Engineer: The target is a MurR/RpiR family transcriptional regulator from Bacillaceae.

Target sequence: MLPMLQQIQVNYHALSAAEKRIADYVMSAPEELANIHIKDLAAKCSVSVATITRFCRKVGAANFVEFKMSVRDSIRTEEEGGELIAEMESIYKAIIGGSRELINQDDIVQAATLLENANRIEIYGIGSSGLSGQEMKFRLMRMGMRVDCHIDSHTMVMNASLLTAADVVLAISNSGHTVDIQEAVALAKENGATVILLTNHEHTPLSEMADLLLLSFSPKPFYARGFLNAQLSIVHVLDLISLVLAQNEERAEARRKTLHALSQLKKI

Starting nanobody: QLQLVESGGGLVQAGGSMRLSCAASRNVANLPMGWHRQAPGKQRELVAKIWGKIINYADSVKGRFTISRDNTKNTVYLQMNSLKVEDTAVYYCAAWEGKARQYYWGQGTQVTVSS

Backbone model:
């Protein structure tokens, strides 16, 4: 079963409003649970004790004590010595380790197979997810694949209107609630395209439309406090897909060909 | 050059069932394949698609139609249950071959649902 923090993240949007307040407190300050009484937590989250008890059972803990122990076990990282670099490395290890618990290798291989056999690959992403999508576009292009990346809602919708059953959309949305992507994905699905979604959450509008769901771990305590890019775990999954694709000799040869072309530009 | 041959169309009463078959001239196990339909005066629309383990249905047929594949016979099936008059159309089998960048279509088979 998933560790507690991953369980809460994956299922966040299936929680009630009261349950979300509990989840938000836990995800923002999980260390504070060790010494908190159930009545004090109820007061902090503006919920009843009964609501906390139901929340614990919903996320797989028999009671509040077991819930606190499960949260503690989920956040164990090695002690930072107060060094900036060591703290950052500990955060990165926790993010990648947490993402490992969500990653299904068969789904990664299936994503690569869909991309390999697609007529067109269209990547949708906004903001930082758009930047990750553009980097993936370059990587796939160098492997000889027909790909583009759209970071604007109008171009996404126009692109989606032209898609067919032979096309694949790779949507990147940490929240699963990016409205501009929702409209384009719905239209792409209506036209028969296959949708791969890379996200942090199940039970979102985007995840319900996806044909293949790829999960990653990006907990708010890590990136909100330090202004960290939420894309580390996204790039991790994209790298896994790329590794599978690179095992195909045709893809590897195409990449070598682009490297050779670039080396010729520098010879004057 | 992939050839697709549909069979199984015809006339059926509303509420009835019908099974369409699409035989391919070669191995299609790794290709996206599906069924499209075109009703009189309407544009051709996707009905069902199968690609490996991924199966998609149009909303109008979900729960009533089932797409399946027999890779030993290179054949894709469409089981149509609880048929409605609105399902009346010419049904086409289609496959996409990514390496050739080409769609292949069958000739189509008429399905007529009478009330």
């Amino acid at each position: 079963m998933l560790p507690m923090l991953q369980q809460i993240q994956v299922n966040y949007h299936a929680l009630s409003a009261a349950e979300k307040r509990i989840a938000d407190y836990v995800m923002s300050a999980p260390e504070e649970l060790a010494n908190i009484h159930i009545k004090d937590l109820a007061a902090k989250c503006s919920v009843s004790v009964a609501t906390i008890t139901r929340f614990c059972r919903k996320v797989g803990a028999a009671n509040f004590v077991e819930f606190k122990m499960s949260v503690r076990d989920s956040i164990r990282t090695e002690e930072e010595g107060g060094e900036l670099i060591a703290e950052m490395e500990s955060i990165y290890k926790a993010i990648i380790g947490g993402s490992r618990e969500l990653i299904n290798q068969d789904d990664i291989v299936q994503a690569a197979t869909l991309l390999e056999n697609a007529n067109r690959i269209e990547i949708y992403g906004i903001g930082s997810s758009g930047l990750s999508g553009q980097e993936m576009k370059f990587r796939l292009m160098r492997m000889g694949m027909r790909v583009d990346c759209h970071i604007d809602s109008h171009t996404m919708v126009m692109n989606a209107s032209l898609l067919t059953a032979a096309d694949v959309v790779l949507a990147i949305s940490n929240s699963g609630h990016t409205v501009d992507i929702q409209e384009a994905v719905a239209l792409a699905k209506e036209n028969g395209a296959t949708v791969i979604l890379l996200t942090n959450h199940e039970h979102t509008p985007l995840s319900e439309m996806a044909d293949l769901l790829l999960l990653s771990f990006s907990p708010k305590p890590f990136y909100a406090r330090g202004f960290l890019n939420a894309q580390l775990s996204i790039v991790h999954v994209l790298d896994l897909i790329s590794l599978v694709l690179a095992q195909n000799e045709e893809r590897a040869e195409a990449r070598r060909k682009t490297l050779h072309a670039l080396s010729q530009l520098k010879k004057i | 050059q992939l050839q697709l041959v549909e069979s199984g169309g015809g006339l059926v009463q509303a509420g009835g069932s019908m099974r369409l078959s699409c035989a391919a001239s070669r191995n299609v196990a790794n290709l996206p394949m599906g069924w499209h339909r075109q009703a009189p005066g309407k544009q051709r629309e996707l009905v069902a698609k199968i690609w490996g383990k991924i199966i998609n249905y149009a909303d109008s047929v979900k729960g009533r139609f089932t797409i399946s594949r027999d890779n030993t016979k290179n054949t894709v099936y469409l089981q149509m249950n609880s048929l409605k008059v609105e399902d009346t159309a010419v049904y086409y089998c289609a496959a996409w071959e990514g390496k050739a960048r080409q769609y292949y279509w069958g000739q189509g088979t008429q399905v007529t649902v009478s009330s």

Analyst: Every structure and every gain, loss or unchanged result here is computed rather than measured.

Engineer: Numbering each chain sequentially, what does Y103S in the binder's CDR3 do?

Analyst: Y103 rests against target A166. The replacement is predicted to leave binding about the same, so the starting design remains our reference. Serine makes no stable contact, but binder K99 gains a salt bridge to target E116, which may compensate.

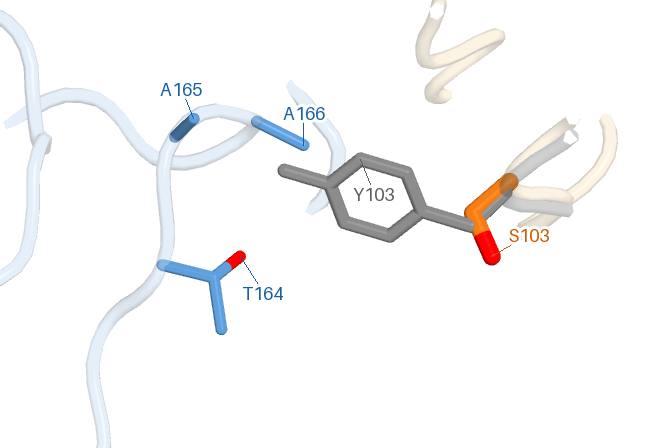
Y103S beside target T164, A165 and A166, with the old side chain gray, the new one orange and target residues blue. Here and below, any dashes link polar atoms that lie close in one sampled model; the text follows the consensus of the predictions, so the two can differ.

Engineer: What about W51S in CDR2?

Analyst: W51 lies across target L114, N117, A118, V168 and T194. The predicted effect is neutral. Serine gives up that packing, while backbone hydrogen bonds form from S51 to target Q110 and from binder N30 to target N117, possibly offsetting the loss.

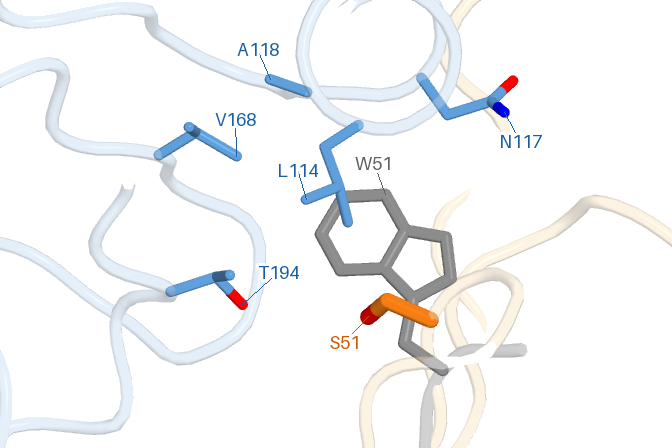
W51S with target L114, N117, A118, V168 and T194.

Engineer: And G98F in CDR3?

Analyst: G98 only grazes target N117. This mutant is far less likely to bind, by the model. It has no reliable pose, so contacts cannot explain the result; the loop may need glycine's small size or flexibility.

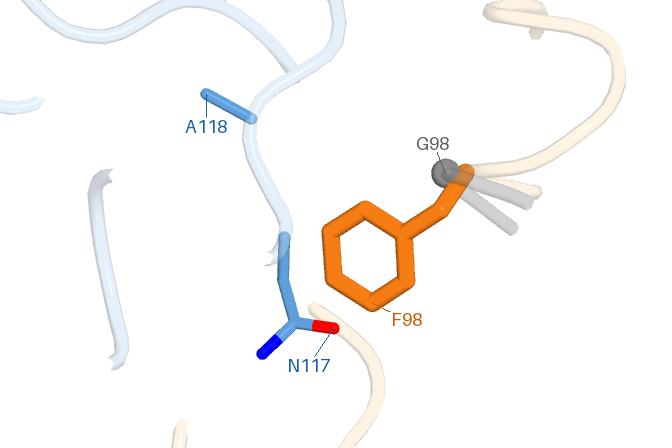
G98F laid onto the earlier design's pose, near target N117 and A118.

Engineer: How does W96F, in the same loop, fare?

Analyst: W96 sits against target N119 and A166. The replacement is expected to enhance affinity, and this mutant becomes the reference. Phenylalanine keeps both contacts. Binder N30 and P32 now meet target T113 and A166, respectively, and binder Y103 hydrogen-bonds to target T164. The smaller ring may let neighboring residues settle closer.

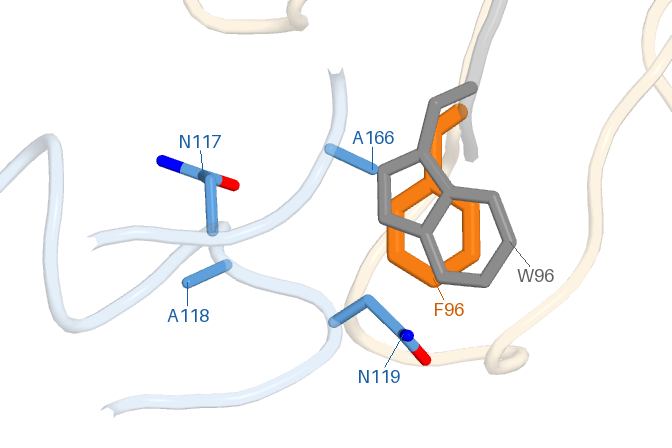
W96F with target N117, A118, N119 and A166.

Engineer: With F96 in place, what does W51M do?

Analyst: It replaces the ring covering the target patch around L114 and V168, and is predicted to weaken binding greatly. Methionine reaches target L114, N117 and V168 but misses A118 and T194, and binder P32 loses target A166. Reduced packing may contribute, though serine's tolerance alongside W96 suggests that context matters.

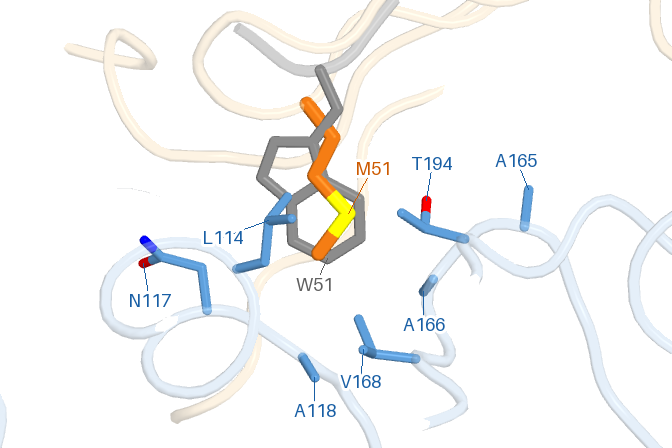
W51M amid target L114, N117, A118, V168 and T194.

Engineer: What happens with L31V in CDR1?

Analyst: L31 just brushes target N117. Expected affinity is essentially unchanged, and the reference stays. Valine finds no lasting contact, so shortening this hydrophobic side chain probably sacrifices little.

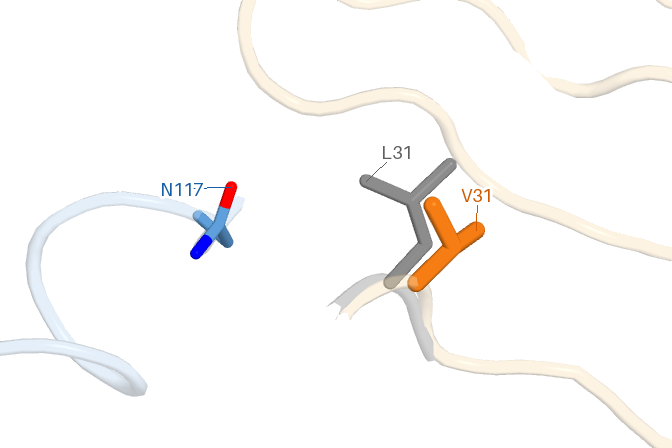
L31V near target N117.

Engineer: And P32G+Y103F together?

Analyst: Binder P32, in CDR1, and Y103 both touch target A166; the tyrosine also hydrogen-bonds to that residue's backbone and to target T164. The pair is predicted to bind about as well as the reference and is not kept. Glycine loses contact, while F103 lies against target A165 and A166 and binder F96 picks up target A118. Packing may make up for the lost hydrogen bonds, but the individual effects cannot be separated.

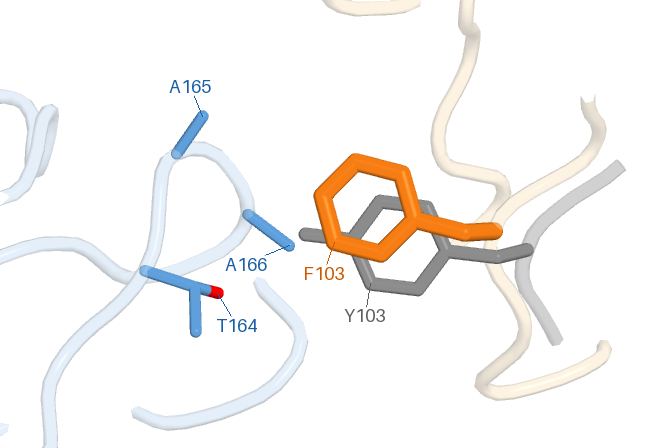
Y103F with target T164, A165 and A166.

Engineer: What does G98Y give?

Analyst: In this reference, glycine lightly touches target N117 and A118. The predicted effect is negative. Tyrosine does pack against target N117, so the contacts offer no clear cause. As with phenylalanine, a bulky ring may strain a loop shaped around glycine.

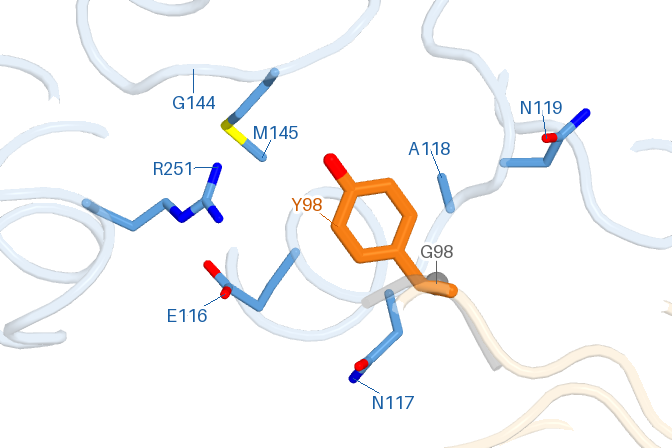
G98Y with nearby target residues including E116, N117, A118 and N119.

Engineer: How about K49V in CDR2?

Analyst: K49 hydrogen-bonds to target T194 and the backbones of A165 and G192, and also leans on A165. The mutant is predicted to bind more weakly. Valine retains only the packing, which suggests that lysine's long reach and hydrogen-donating amine matter.

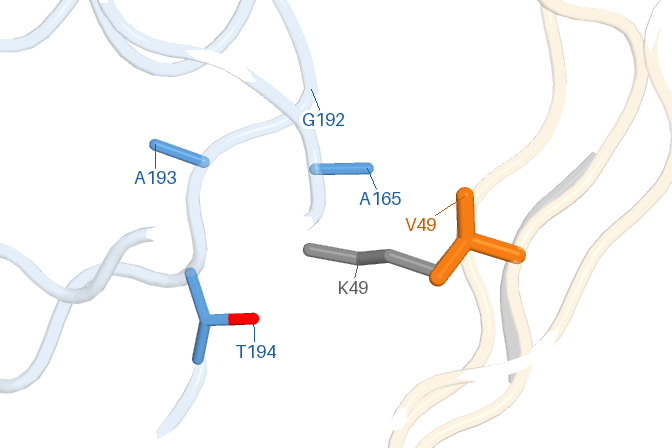
K49V with target A165, G192, A193 and T194.

Engineer: And a polar side chain there, K49S?

Analyst: This replaces the same lysine linking target A165, G192 and T194, and is expected to reduce affinity sharply. Serine scarcely reaches A165 and G192, although binder N56 gains a hydrogen bond to target K189. Serine is probably too short for either lysine's bonds or valine's packing.

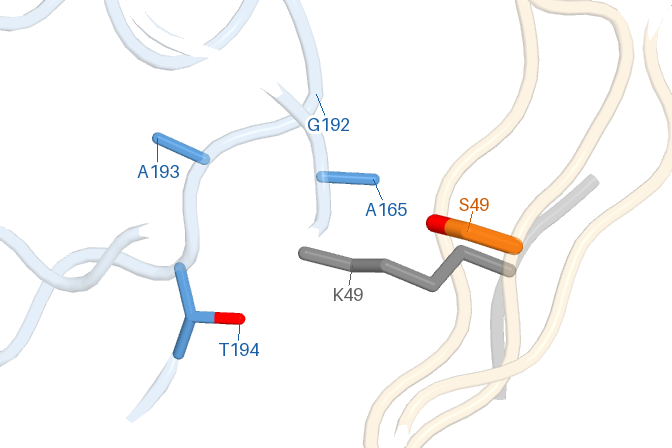
K49S with target A165, G192, A193 and T194.

Engineer: What about P32R?

Analyst: The proline sits against target A166. By the model, this mutant is much less likely to bind. No dependable pose emerges, so any reason is tentative. Since glycine is tolerated in the double mutant, arginine's bulk or charge seems a likelier problem than losing proline.

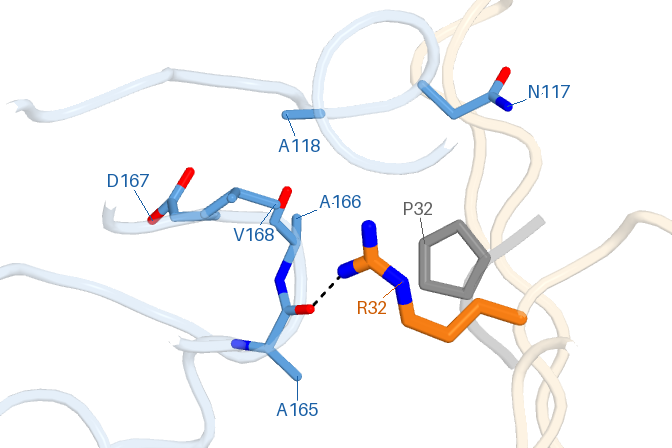
P32R near target N117, A118 and A165 through V168.

Engineer: What comes of N56E+R101K?

Analyst: N56, in CDR2, hydrogen-bonds to target D211, while R101, in CDR3, lies near the similarly charged target R146. The predicted effect is strongly negative. E56 bonds to target T194 but brings negative charge close to D211, and K101 hardly meets target N119. Repulsion between the acids is plausible, though neither replacement can be blamed alone.

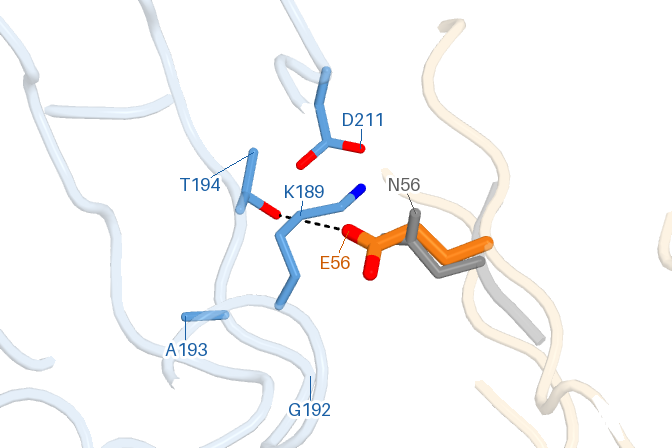
N56E with target K189, G192, A193, T194 and D211.

Engineer: And L31D+W51F?

Analyst: L31 skims target N117, and W51 covers the target patch around L114 and V168. The pair is predicted to strengthen binding and becomes the reference. D31 still only skims N117. F51 keeps target L114, N117 and V168 but loses A118 and T194. Binder K53 gains contact with target Q110, while binder K49 loses its bond to target A165. These contacts do not show which replacement helps.

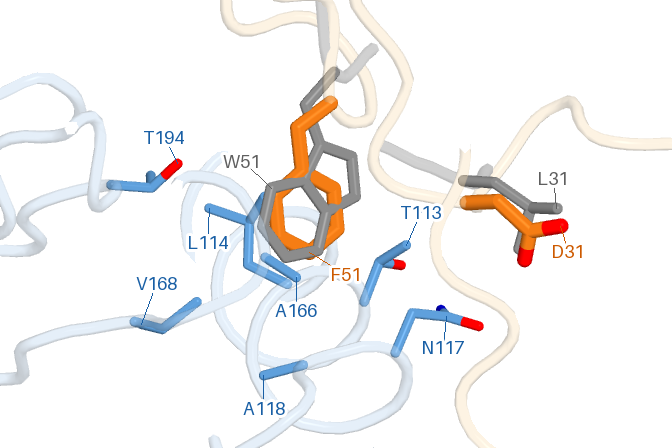
L31D+W51F with target T113, L114, N117, A118, V168 and T194.

Engineer: What does K49A do on that background?

Analyst: Here lysine touches target A165 and hydrogen-bonds to target T194 and the G192 backbone. Binding is predicted to weaken, so K49 stays. Alanine makes only glancing contact with A165. As with valine and serine, the missing hydrogen bonds are the likely cost.

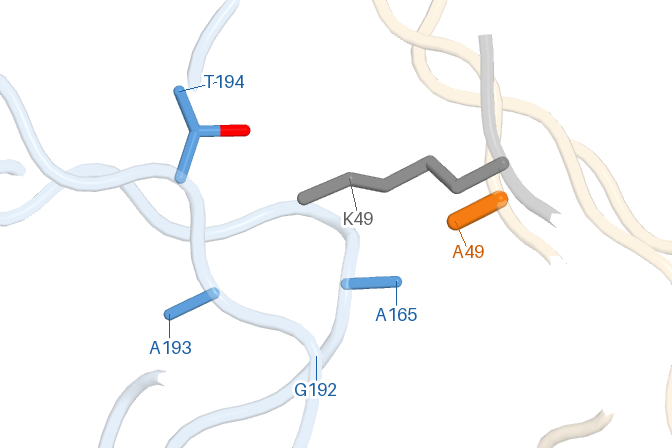
K49A with target A165, G192, A193 and T194.

Engineer: And F51W, keeping D31?

Analyst: F51 rests on target L114, N117 and V168. The mutant is predicted to bind more tightly and becomes the reference. Tryptophan adds target A118, A166 and T194, and binder K49 regains its bond to target A165, so the broader ring probably fits better. This design differs from the W96F reference only by L31D, which points to aspartate as the source of the earlier pair's gain, though its faint contact does not explain why.

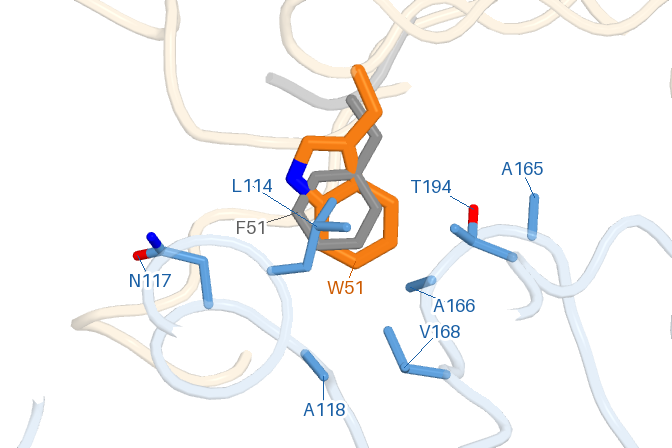
F51W with target L114, N117, A118, A166, V168 and T194.

Engineer: Which design is best overall?

Analyst: The one carrying L31D+W96F, predicted to bind far more tightly than the start, with a confidently modelled interface.

Its sequence: QLQLVESGGGLVQAGGSMRLSCAASRNVANDPMGWHRQAPGKQRELVAKIWGKIINYADSVKGRFTISRDNTKNTVYLQMNSLKVEDTAVYYCAAFEGKARQYYWGQGTQVTVSS

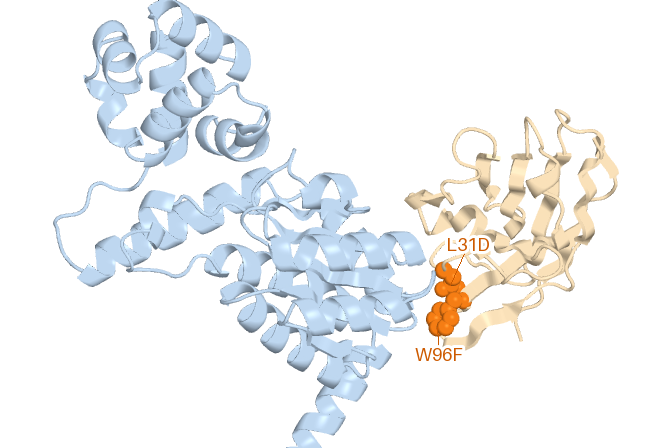
The whole final complex, with the target pale blue, the binder pale orange and the side chains changed by L31D+W96F as orange spheres.

Engineer: What does this target want from a binder?

Analyst: The predictions favor an interface carried by CDR2 and CDR3. In CDR2, that means lysine at 49 to reach target A165, G192 and T194, and tryptophan at 51 over the target's L114 and V168 patch, although serine is tolerated in the starting background. Binder I54 and N56 add packing and a hydrogen bond, respectively, at target D211.

In CDR3, they favor phenylalanine over tryptophan at 96, against target N119 and A166, and glycine at 98, while position 103 is more forgiving. In CDR1, they favor aspartate at 31 and a compact residue at 32. They argue against short side chains at binder position 49, methionine at 51, aromatic rings at 98, arginine at 32 and the combination N56E+R101K.